The target was a DUF669 domain-containing protein from Enterocloster. Its binding site spanned a group of strands, their adjoining loops and a helical patch, and mixed aromatic, polar and charged side chains.

Target sequence: MKVDYKNTEPSRIAPGQYEVTVAAFDVVTSTSGNQQVVLDYEIRKDVQQESQGMRIRFDRFTFTDNAAWKINLIAKATGVPDGYDFPSPEWFGKVMMHRSFLATVEERTYNGKTFPNVTRFDPSRQPAAQPELPVDIGGGFINIPDNVQDKGLPFN

Starting design, a 66-residue minibinder: DPPDDTDEIAELIGKMRAELERLRRRGEDTPAAKEAVFRRFAAVLRAEFGPYVRGAEPFMRSLLRQ

All structures and outcomes described here were predicted rather than measured, and real binding may differ.

In the starting model, the binder's N-terminal loop lay against target F58, R60, R108, Y110 and F115. Helix 1 ran past target S30, S32, N34, T62 and N66, while helix 3 met target W69, E106 and R120. Each mutant was made from, and compared with, the best design so far, called the template.

When the binder took on D1E, its engagement with the target was predicted to be preserved. At the tip of the loop, D1 had only grazed target F58, Y110 and F115. The longer glutamate rested against F58 and formed a salt bridge with target R60, but losses elsewhere, including the bridge from binder R54 to target E106, may have offset this. The starting design remained the template.

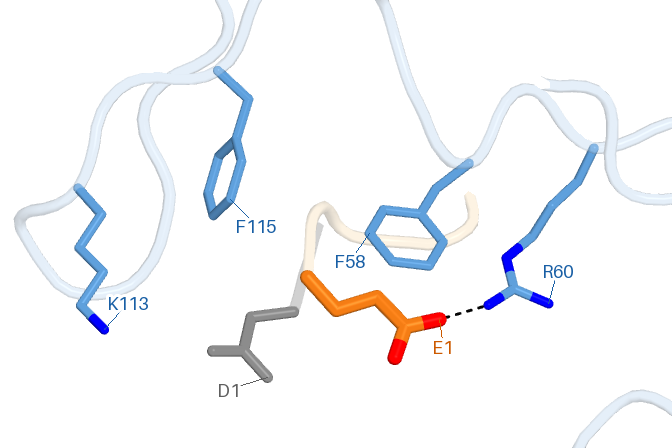
D1E beside target F58, R60 and F115, with the old side chain gray, the new one orange and target residues blue. The close-ups each come from a single predicted structure, whose polar contacts are dashed; the text counts only contacts that most of the models share.

The loop replacement D4S was expected to leave the strength of the complex about unchanged. D4 had hydrogen-bonded to target Q36 and leaned against R60, whereas serine scarcely reached the target. Binder D7 picked up a bond to Q36, possibly compensating. Serine was not retained.

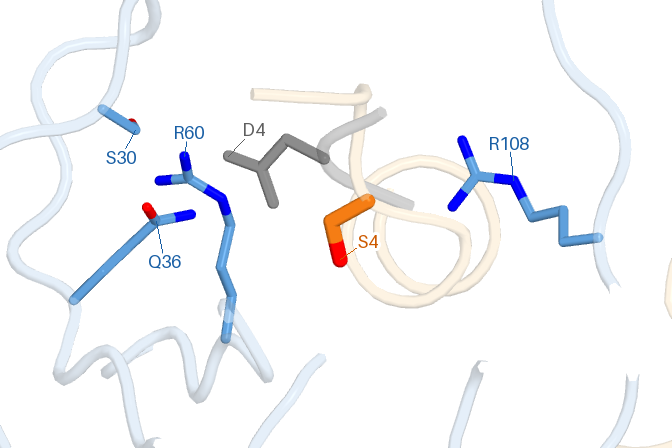
D4S near target S30, Q36, R60 and R108.

Carrying I13R in helix 1, the binder was predicted to bind far less readily. I13 had rested against target N66. The mutant could not be placed reliably on the target, so no new contacts explained the result, although a long, charged side chain may have suited this packing position poorly.

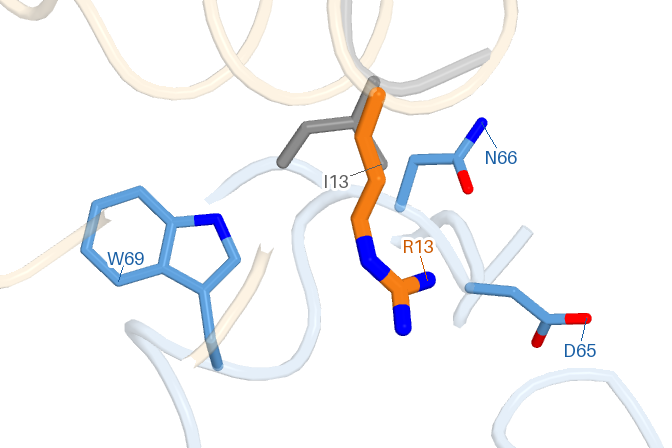
I13R laid onto the template's pose, with target D65, N66 and W69.

With D1E and D7E together, predicted engagement was enhanced, and this mutant became the template. E1 only skimmed the target here, as D1 had. In helix 1, E7 kept the aspartate's hydrogen bonds to target S30, S32 and N34 and also reached T62. Because D1E alone had been neutral, the gain probably came from D7E or from the pairing. The extra methylene may have let the carboxylate sit more comfortably among these polar groups.

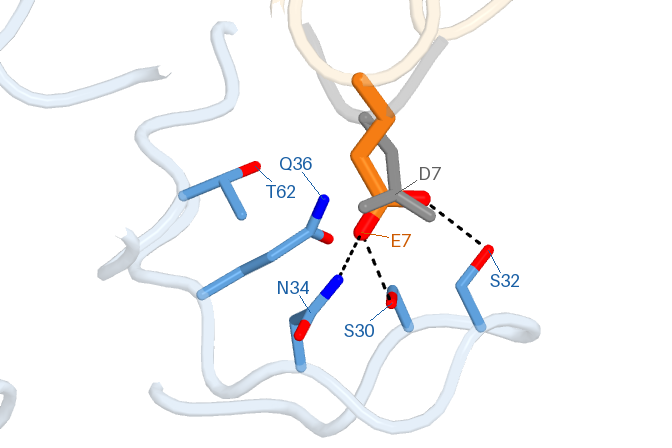
D7E among target S30, S32, N34, Q36 and T62.

R17Y, farther along helix 1, was expected to weaken the complex greatly. R17 had hydrogen-bonded to target N66, while tyrosine made no lasting contact with the target. The flexible reach and donor groups of arginine appeared to matter at this edge of the site.

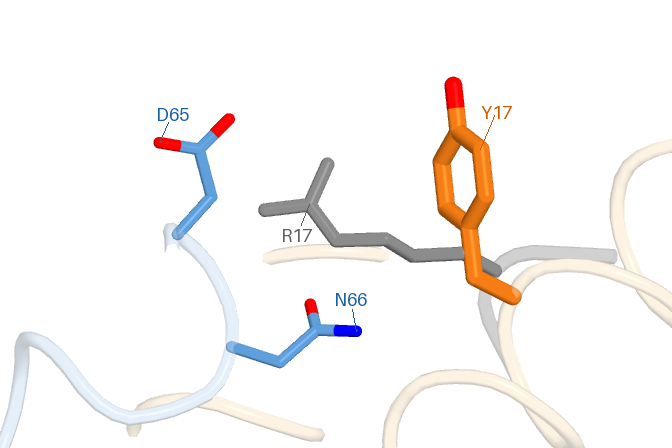
R17Y near target D65 and N66.

Bearing F59W in helix 3, the binder was modelled as binding less readily. Both aromatic side chains lay against target N66 and W69, so the contacts did not explain the decline. The larger indole may simply have fitted the space less well.

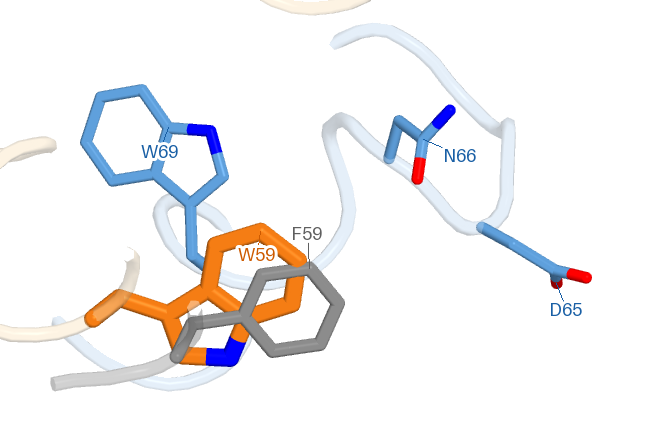
F59W beside target D65, N66 and W69.

When the binder took on E1I, its engagement was predicted to be impaired. Neither residue made more than glancing contact, E1 with target F58, Y110 and F115, and I1 with R60 and Y110. Since aspartate and glutamate had performed alike, a negative charge near this arginine-rich surface may have been what counted.

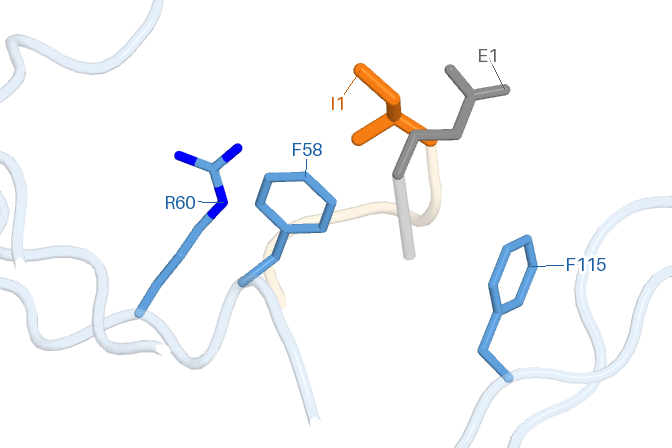
E1I near target F58, R60 and F115.

T6Y, near the start of helix 1, was expected to weaken the complex. T6 had touched and hydrogen-bonded to target K70. Tyrosine spread across target R60, F61, T62, A67, W69 and K70 and bonded to the A67 backbone. However, binder E7 lost its bond to target S32, and binder I9 left target W69, suggesting that the ring gained its contacts by displacing its neighbours.

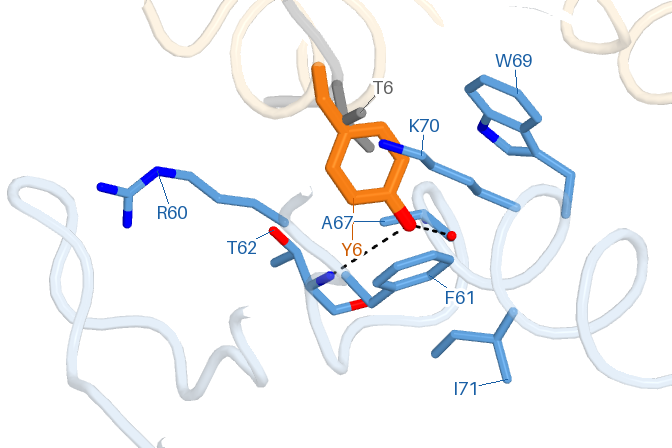
T6Y among target R60, F61, T62, A67, W69 and K70.

With D4Y in the loop, the binder was predicted to bind less readily. Tyrosine stayed against target R60 but gave up the hydrogen bond to Q36, and binder E7 again lost target S32. Serine had shed the same Q36 bond without penalty, albeit in an earlier template, so the bulk of the ring seemed the likelier cause.

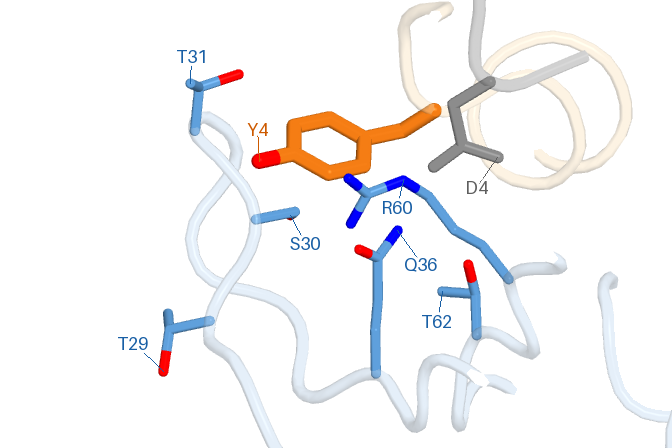
D4Y near target S30, Q36, R60 and T62.

Once E1L and A10V were introduced together, predicted engagement was severely impaired. L1 settled against target F58, which E1 had only grazed. In helix 1, V10 touched target N66 and A67 but lacked the backbone hydrogen bond from A10 to N66. Binder D4 lost its bond to target Q36, and binder E7 those to target S30 and S32. The branched valine may have shifted the helix, but its effect could not be separated from the loss of charge at position 1.

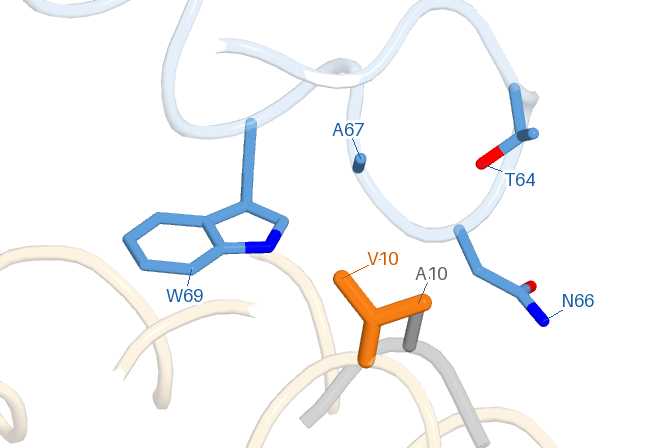
A10V beside target T64, N66, A67 and W69.

G55E, in helix 3, was expected to weaken the complex. Glycine had hardly met target W69 and L73, whereas glutamate pressed against both and against R120. Placing a carboxylate beside these nonpolar side chains may have cost more than the added contact returned, even with a new salt bridge from binder R54 to target D122.

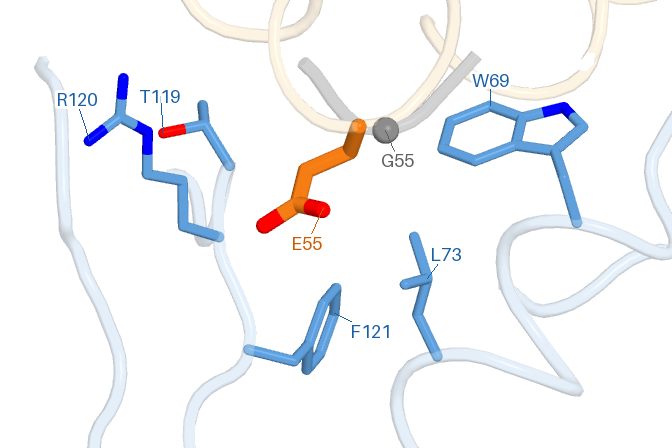
G55E near target W69, L73 and R120.

Carrying both P2E and A56E, the binder was predicted to bind much less readily. P2 in the loop had nestled against target F58 and F115, and A56 in helix 3 against target W69. No dependable arrangement of the mutant complex emerged. Both replacements put charge where a nonpolar residue had faced aromatic rings, and either or both could have been responsible.

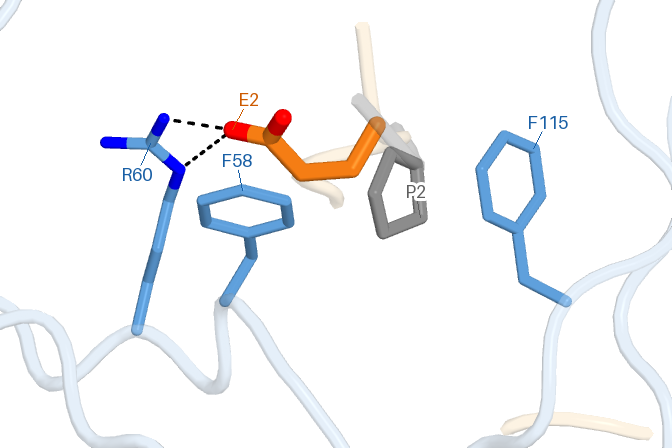
P2E with target F58, R60 and F115.

When the binder took on T6D, its engagement was predicted to be enhanced, and the replacement was carried forward. The threonine's hydrogen bond to target K70 gave way to a salt bridge. D6 also lay against target R60 and hydrogen-bonded to both the backbone and the side chain of T62. A compact acceptor apparently suited this polar niche, although contact between binder I9 and target W69 loosened.

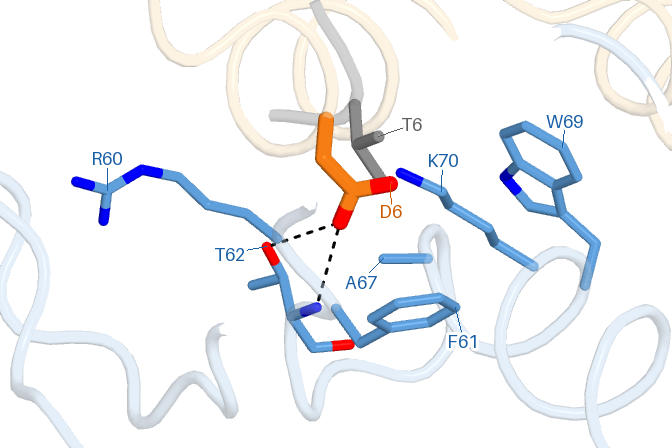
T6D among target R60, T62, W69 and K70.

V53G, in helix 3, was expected to leave the complex about as stable as before. Neither valine nor glycine held a persistent contact with the target, which probably accounted for the tolerance. The template kept V53.

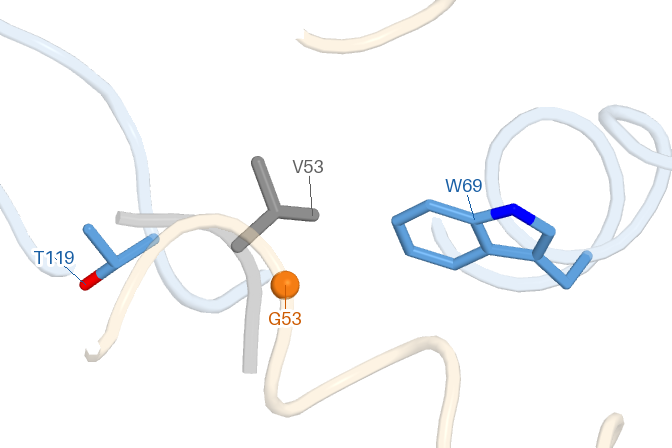
V53G with target W69 and T119.

Bearing Y52R, also in helix 3, the binder was modelled as binding much as before. Y52 had lain against target E107, R108 and N117. Arginine retained R108 and N117, perhaps enough to make up for bringing its positive charge close to that of R108. The template was unchanged.

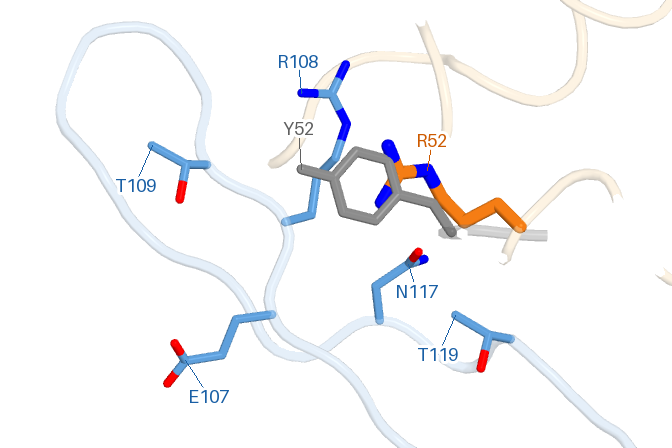
Y52R beside target E107, R108 and N117.

With D4G and I9K together, predicted engagement was sharply impaired. Glycine gave up the bond to target Q36 and most of the contact with R60, while K9 in helix 1 lay against target W69, which I9 had only brushed in this template. Binder E7 also lost target S32. A floppier loop, an added positive charge in the vicinity of target K70, or both could have caused the decline.

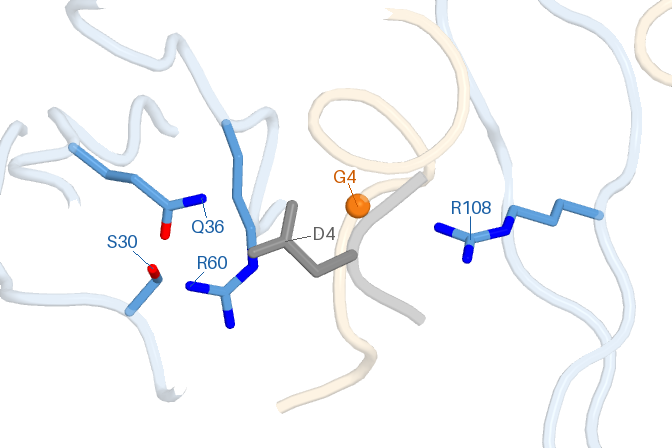
D4G near target S30, Q36, R60 and R108.

D6N was expected to strengthen the complex, and it was retained. Asparagine kept the hydrogen bonds to target T62 and the contact with R60, and it rested against K70 without a salt bridge. Binder I9 regained target W69, binder Y52 traded target E107 and R108 for W69, and binder P51 reached target T119. Size and hydrogen bonding therefore seemed more important than charge at position 6.

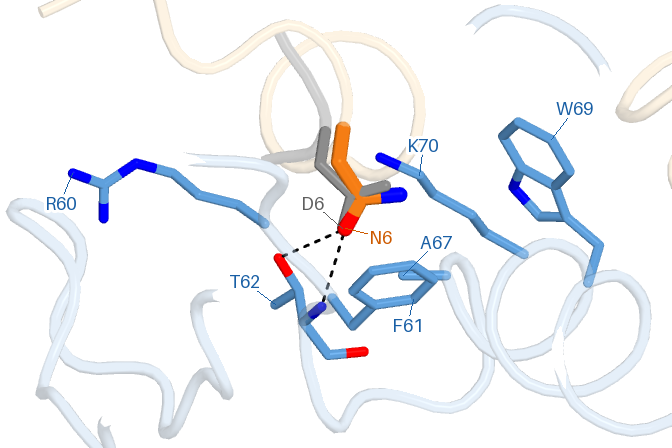
D6N among target R60, T62, W69 and K70.

This last mutant was the best design overall. It differed from the start by D1E, T6N and D7E and was predicted to bind far better, with a confidently modelled interface.

Final sequence: EPPDDNEEIAELIGKMRAELERLRRRGEDTPAAKEAVFRRFAAVLRAEFGPYVRGAEPFMRSLLRQ

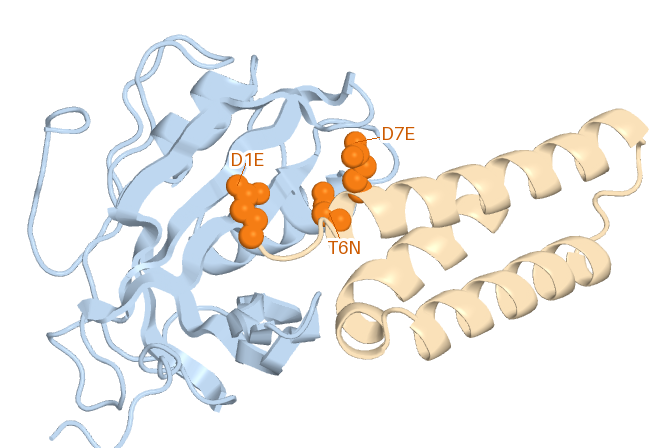
The final complex, with the target pale blue, the binder pale orange and the side chains changed by D1E, T6N and D7E as orange spheres.

Taken together, the predictions favored a binder anchored by polar groups at the start of helix 1: a compact hydrogen-bonding residue at position 6, preferably asparagine, for target T62, and glutamate at position 7 for target S30, S32 and N34. They favored an acidic residue at position 1 and the retention of I13, R17 and F59 around target N66 and W69. The best model also kept a salt bridge from D5 to target R108, which was never varied, and nonpolar P2, I9, A10 and A56, which were varied only in double mutants. Position 4 accepted aspartate or serine, and positions 52 and 53 tolerated the replacements tried. The predictions disfavored bulky rings at positions 4 and 6, a larger ring at 59, and charge at 13 or 55, even where the new side chain touched more of the target.